The target was a bacterial peptidase A2 domain-containing protein: MQYAKFPFTSIGKTYLGTISRPYALIEIGSKHISYWIPAEAIVDTGADYTLFPRNYADLLNVNLNIECKPDTTLGVGGSETIYLCKNLVKIKIGQWQKIVPVGFLERNDVPLLLGRLGCLEVFRLLFNNQITYFDGEK

The starting design was a 90-residue minibinder: QKMSFERLRNIILKGMKAKFRQFLAQKGLSDEEIDKELDEFAEEFRELMREYRESHGVSEELDPSTAQELLEELLELAKTALERFKRRFQ

Predicted complex (target, then binder):
Amino acid sequence: MQYAKFPFTSIGKTYLGTISRPYALIEIGSKHISYWIPAEAIVDTGADYTLFPRNYADLLNVNLNIECKPDTTLGVGGSETIYLCKNLVKIKIGQWQKIVPVGFLERNDVPLLLGRLGCLEVFRLLFNNQITYFDGEK
Amino acid sequence: QKMSFERLRNIILKGMKAKFRQFLAQKGLSDEEIDKELDEFAEEFRELMREYRESHGVSEELDPSTAQELLEELLELAKTALERFKRRFQ
């Protein structure tokens, strides 16, 4: 069963050529809201966790101090706090919809990332001719 | 802690533009034509949000509960606006 497919999105030209990223059009929600927020996320098989900017916790009505566990992660600019949240955040990718464990970063100037845990690794995920396919067994 | 109205608007706009881009690509528009349509949509959307903010007396700084309530209403307005733009390509 194919849940979704998304062409890569061109983000511009560089000295090495045109760069295109595997963006997915998703919807995000939580157990605390009754609506879905459309979002664009980078499909990142190198990421352990699906990652959100800080402000998304407010939009999803997730209380980081009560409902998440803080941890430390190493980024390019040094260590930073990440808030690990399970059993609250919902993600739709085409017909696929699940509660996904996620991390909220402290800052807002980052893209949304789809990571492996409870998300990318449950698909037969294929990059082919600048299209990302989200396939399942059934 | 606080979210600005501008940031909330931009979050919604980014999501709606992604949906519109995918729709326009399915209609066979070139990248240049798509960019032009997205710019027109974005301009209209920003005007809608400015009018909404003024008519409802919404402050630029929002506490989390206010931002959540506004998000629901603004998403509905955004969906309506998007459907209006999509009808031009039926």

The site spanned a target helix carrying Asn55, Tyr56 and Leu59, strand residues Leu25, Ile37, Pro38 and Glu40, and Tyr35 in a loop. The binder met it mainly with its first and third helices. Every structure and binding effect described here was computed, and none was measured.

The first mutant, E72Q with L75Y, underperformed the starting design in silico. Both binder residues had rested on the target's Tyr35 from the third helix, with Leu75 also touching Pro38. The mutant could not be placed reliably, so the effects of lost charge and added bulk remained unclear.

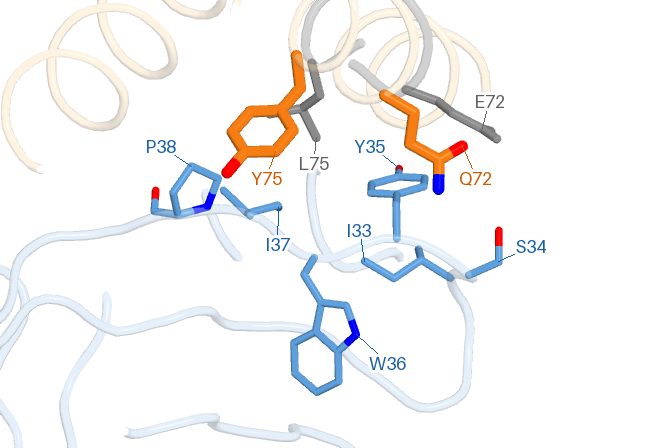
E72Q and L75Y overlaid on the earlier pose near Tyr35 and Pro38, with old side chains gray, new ones orange and target residues blue. Dashes in these pictures mark polar contacts in a single prediction; the description keeps to bonds found in a majority of the models.

M3R with A18S was predicted to impair binding. The binder's Met3, in the opening loop, had lain against target Asn55 and Leu59, and its Ala18 against Leu25 and Glu40. No dependable pose emerged, but making both side chains polar may have cost hydrophobic packing.

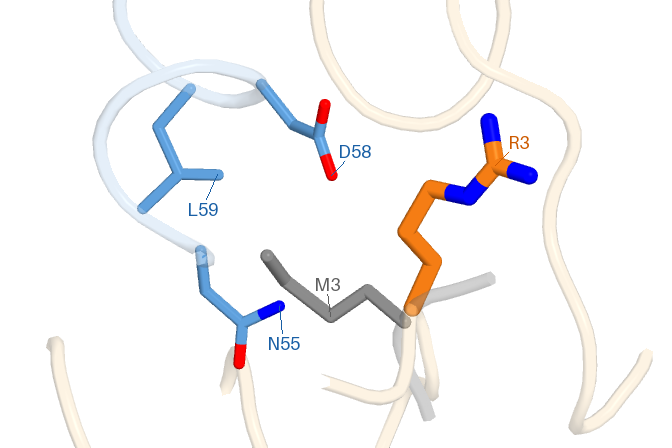
M3R overlaid on the earlier pose beside target Asn55, Asp58 and Leu59.

With Q1I and L75F, the modelled interaction got weaker. The binder's Gln1 had only grazed target Asp58, whereas Leu75 sat on Tyr35 and Pro38. A rigid ring might fit there less well than leucine, though the pose was too uncertain to tell.

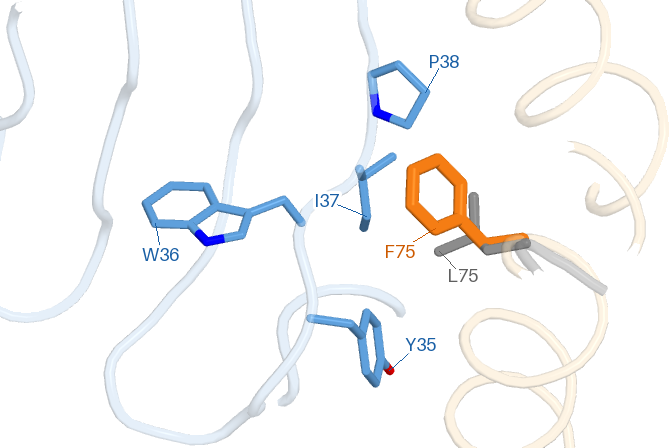
L75F overlaid on the earlier pose near target Tyr35 and Pro38.

M3I with Q68F underperformed in silico. It put a branched side chain in place of flexible Met3, and a ring in place of third-helix Gln68, which had touched the target's polar Asn61. Without a trustworthy pose, neither swap could be singled out.

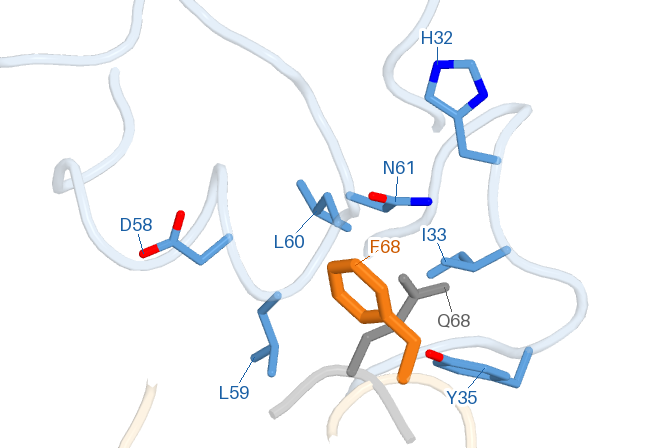
Q68F with target Tyr35, Asp58, Leu59 and Asn61.

A25Q was predicted to improve binding. Ala25, in the binder's first helix, had made no lasting contact, while glutamine reached the target's Pro7. The longer side chain probably helped by extending the interface, and this mutant became the best design so far.

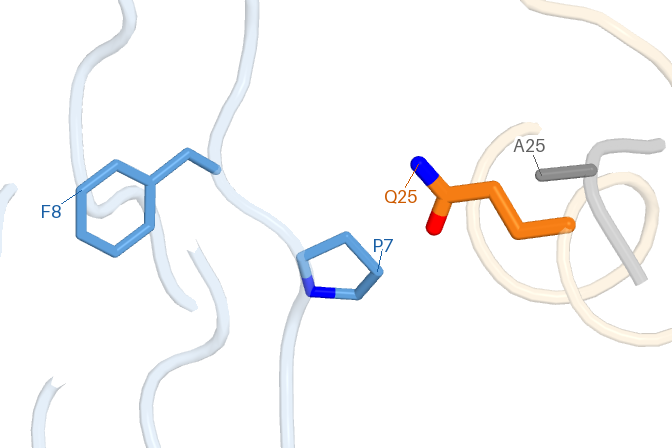
A25Q beside target Pro7 and Phe8.

Adding K14E and E72D made the modelled interaction much weaker, and left the pose unresolved. The binder's Lys14 had brushed target Glu40, so reversing its charge may have brought repulsion. Aspartate at position 72 also offered less reach toward Tyr35.

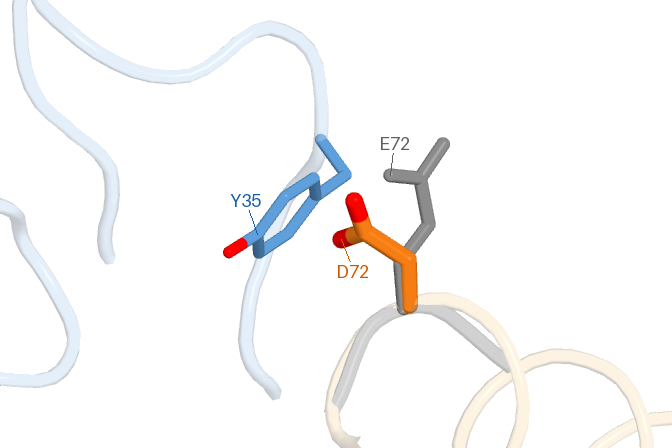
E72D overlaid on the earlier pose beside target Tyr35.

L71Y with E72I outperformed the best design so far by a wide margin in silico. In the third helix, Tyr71 kept leucine's contacts with target Tyr35, Ile37 and Leu59 and added a hydrogen bond to the backbone of Trp36. Ile72 still lay on Tyr35. Elsewhere, the binder's Leu8 gained Leu59 and its Leu75 lost Tyr35. A ring with a hydroxyl plausibly suited this hydrophobic patch edged by backbone, though the swaps were not tested apart. Both were carried forward.

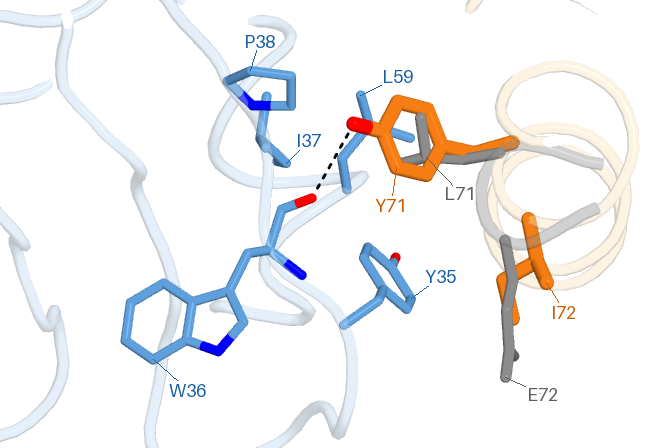
L71Y and E72I with target Tyr35, Trp36, Ile37 and Leu59.

D31Y with Y71M was predicted to impair binding sharply. Met71 held on to target Tyr35 and Ile37 but lost Leu59 and the bond to Trp36. The binder's Leu8 also left Leu59, and Gln68 lost a hydrogen bond to the backbone of Asp58. In the second helix, Asp31 had skimmed target Ser10, while Tyr31 found no steady partner. The losses pointed toward position 71, without isolating it.

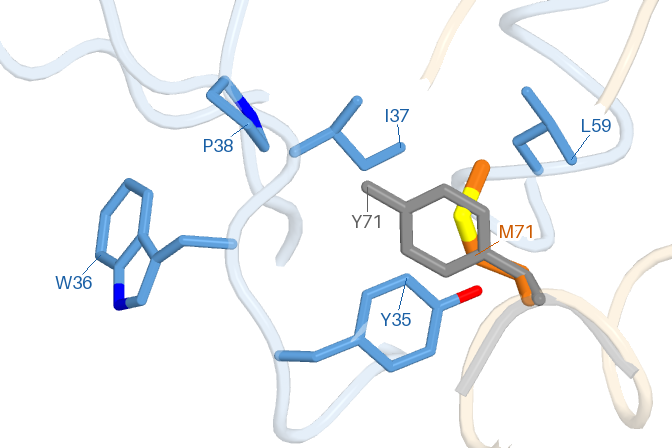
Y71M with target Tyr35, Trp36, Ile37 and Leu59.

The first-helix swaps R7Y, K19F and Q22M together underperformed badly in silico. Arg7 had touched target Asn108, Gln22 had grazed Phe6 and Leu25, and Lys19 had lain on Leu25 and Pro38 while forming a salt bridge with Glu27. The binder now sat differently, with Tyr7 hydrogen-bonded to Tyr56, Phe19 on Pro7, and Met22 on Pro7 and Ile131. Losing lysine's combination of packing and charge may have contributed.

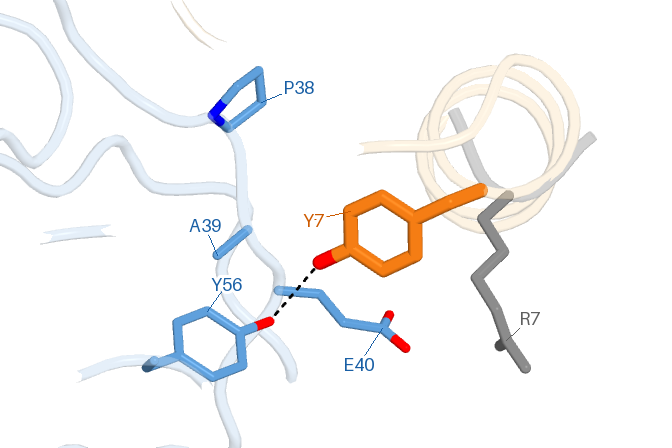
R7Y near target Pro38, Glu40 and Tyr56, with the old binder overlaid on the new pose.

The modelled interaction also got far weaker with K19E, Y71G and I72K. No reliable pose was found. Glutamate at binder position 19 would be expected to repel target Glu27, glycine removed the ring at 71 and may have loosened the helix, and lysine put a charge beside Tyr35.

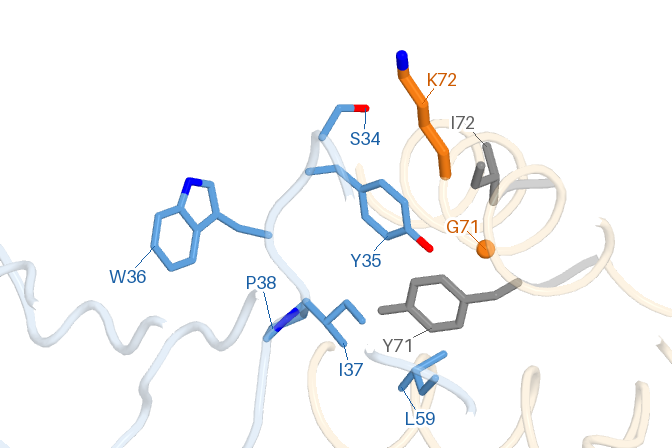
Y71G and I72K with target Tyr35, Trp36, Ile37 and Leu59.

I11V with L75K was predicted to impair binding greatly. The binder's Ile11 had nestled against target Tyr56 and Leu59, and Leu75 had lightly touched Trp36 and Pro38. In a changed pose, Val11 lay on Pro38, Ala39 and Glu40, while Lys75 hydrogen-bonded to Thr9 and paired with Glu40. These polar contacts apparently did not make up for the original fit.

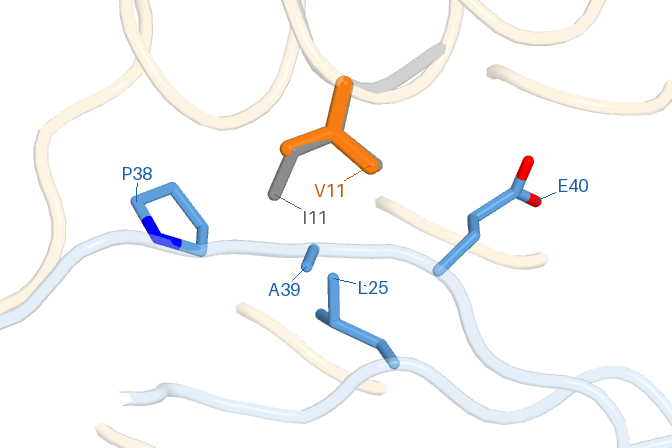
I11V near target Leu25, Pro38 and Glu40, with the old binder overlaid on the new pose.

Q22F alone underperformed heavily in silico. The binder's Gln22 had barely reached target Phe6 and Leu25, seemingly good neighbours for a ring. Yet the mutant had no credible pose, and the contacts did not explain why.

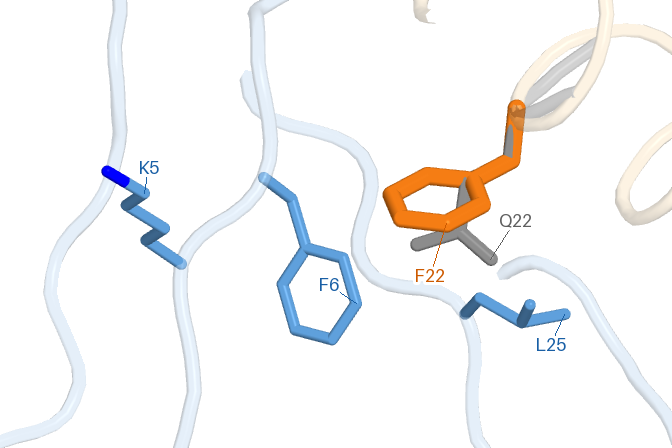
Q22F overlaid on the earlier pose near target Lys5, Phe6 and Leu25.

R7Y with Q68E made the modelled interaction much weaker. Tyr7 touched target Asn55 in place of Asn108. Glu68 lay on Tyr35, giving up Asn61 and the hydrogen bond to Asp58's backbone, and the binder's Tyr71 lost its bond to Trp36. Glutamate lacks glutamine's hydrogen-bond donor and could be repelled by Asp58, which may account for part of the decline.

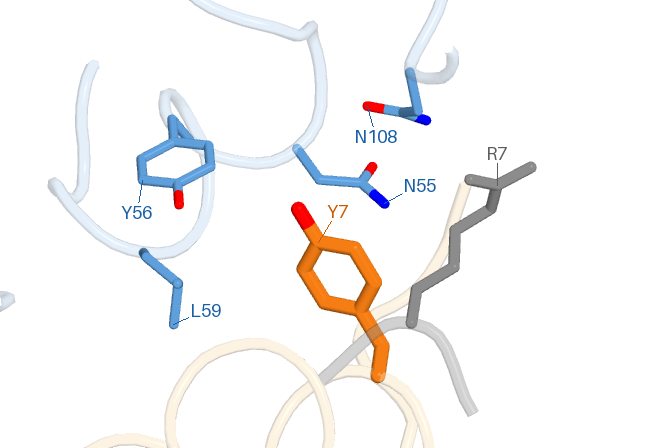
R7Y with target Asn55, Tyr56, Leu59 and Asn108.

Q22F combined with D31Q and I72E was predicted to improve binding. Phe22 now spread over target Phe6, Pro7, Tyr23, Ala24 and Leu25. Gln31 settled on Ser10, and the restored Glu72 stayed on Tyr35. The binder's Gln25 gained a hydrogen bond to the backbone of Phe8, although Tyr71 lost its bond to Trp36. Since Q22F alone had underperformed, any benefit from the ring seemed to depend on one or both companions. This became the best design so far.

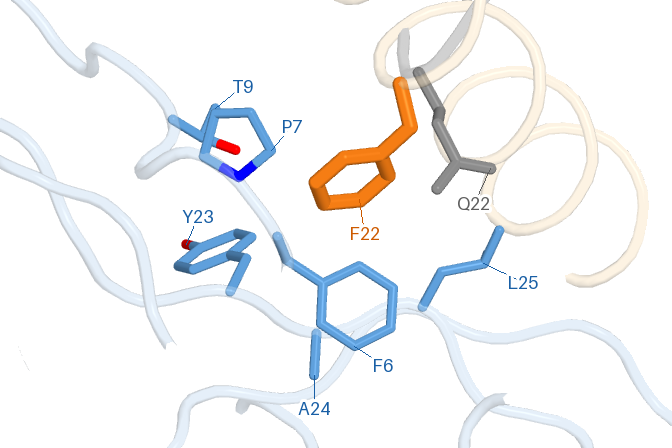
Q22F with target Phe6, Pro7, Tyr23, Ala24 and Leu25.

M3Y with E72G fell far below that design in silico, and its placement was uncertain. The binder's Met3 had covered target Asn55 and Leu59, where a ring may have fitted poorly. Glycine left no side chain to meet Tyr35 and could have weakened the third helix.

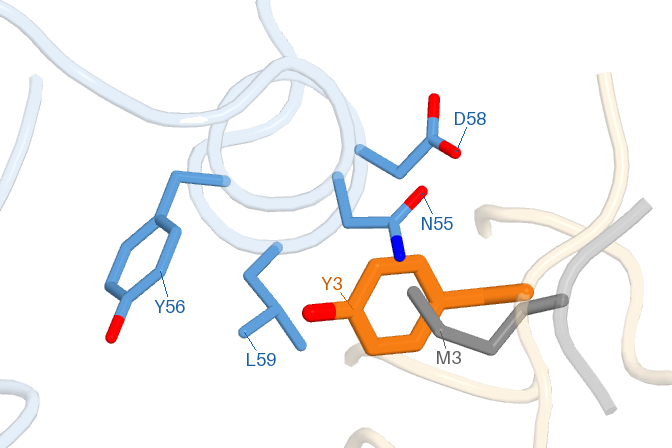
M3Y with target Asn55, Tyr56, Asp58 and Leu59.

With R7D and A81L, the modelled interaction got stronger. The binder's Arg7 had rested on target Asn55, which Asp7 scarcely touched, and neither alanine nor leucine at third-helix position 81 made steady contact. The contacts did not explain the gain, but both swaps were kept.

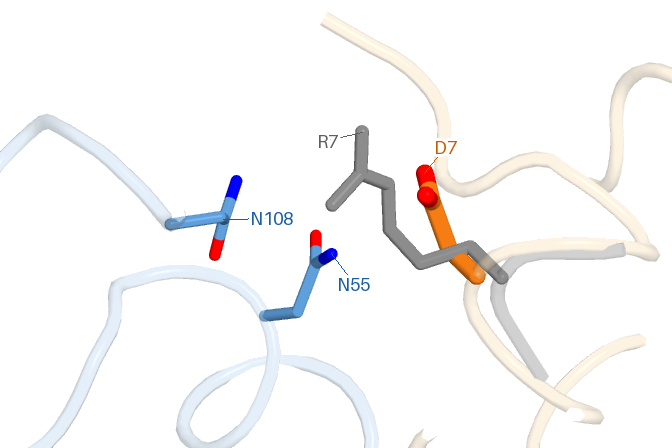
R7D with target Asn55 and Asn108.

M16W with Q25M left predicted binding about the same. In the first helix, Trp16 lay on target Pro38 as methionine had, and Met25 kept Pro7 but lost the hydrogen bond to Phe8. The binder's Tyr71 regained its bond to Trp36 and Pro64 met Asp58, while Leu75 left Pro38. Gains and losses may have cancelled, and the swaps were not kept.

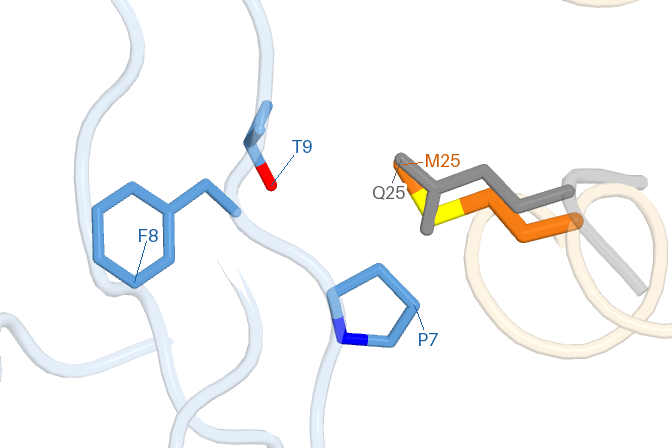
Q25M beside target Pro7, Phe8 and Thr9.

The best design overall carried R7D, Q22F, A25Q, D31Q, L71Y and A81L, and it far outperformed the start in silico, with a confidently modelled interface: QKMSFEDLRNIILKGMKAKFRFFLQQKGLSQEEIDKELDEFAEEFRELMREYRESHGVSEELDPSTAQELYEELLELAKTLLERFKRRFQ

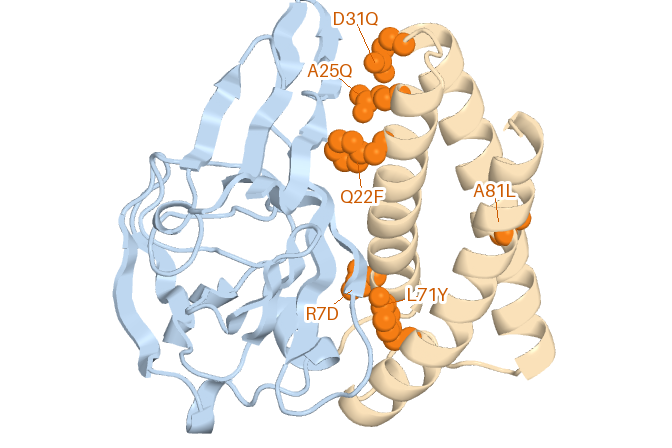
The final complex, with the target pale blue, the binder pale orange and side chains that differ from the start as orange spheres.

Taken together, the predictions favored hydrophobic cover for the target's Leu59 and Pro38. The binder's Met3, Leu8 and Ile11 met Leu59, as did Tyr71, which also spanned Tyr35 and Ile37, while Met16, Lys19 and Leu75 met Pro38. They favored glutamine's reach at position 25 toward Pro7, with methionine tolerated in one pairing. Phenylalanine at 22 was favored over the Phe6 and Leu25 patch only alongside Gln31 and Glu72. The preferred designs also kept Arg21 paired with target Glu40, Gln68 as a likely donor to Asp58's backbone, and glutamate or isoleucine at 72 against Tyr35.

The predictions disfavored mutants that put acids at binder positions 14, 19 or 68 near acidic target residues, introduced glycine at 71 or 72, or replaced Met3, Leu75 or Tyr71. Those swaps all came in combinations, so each warning remained an inference.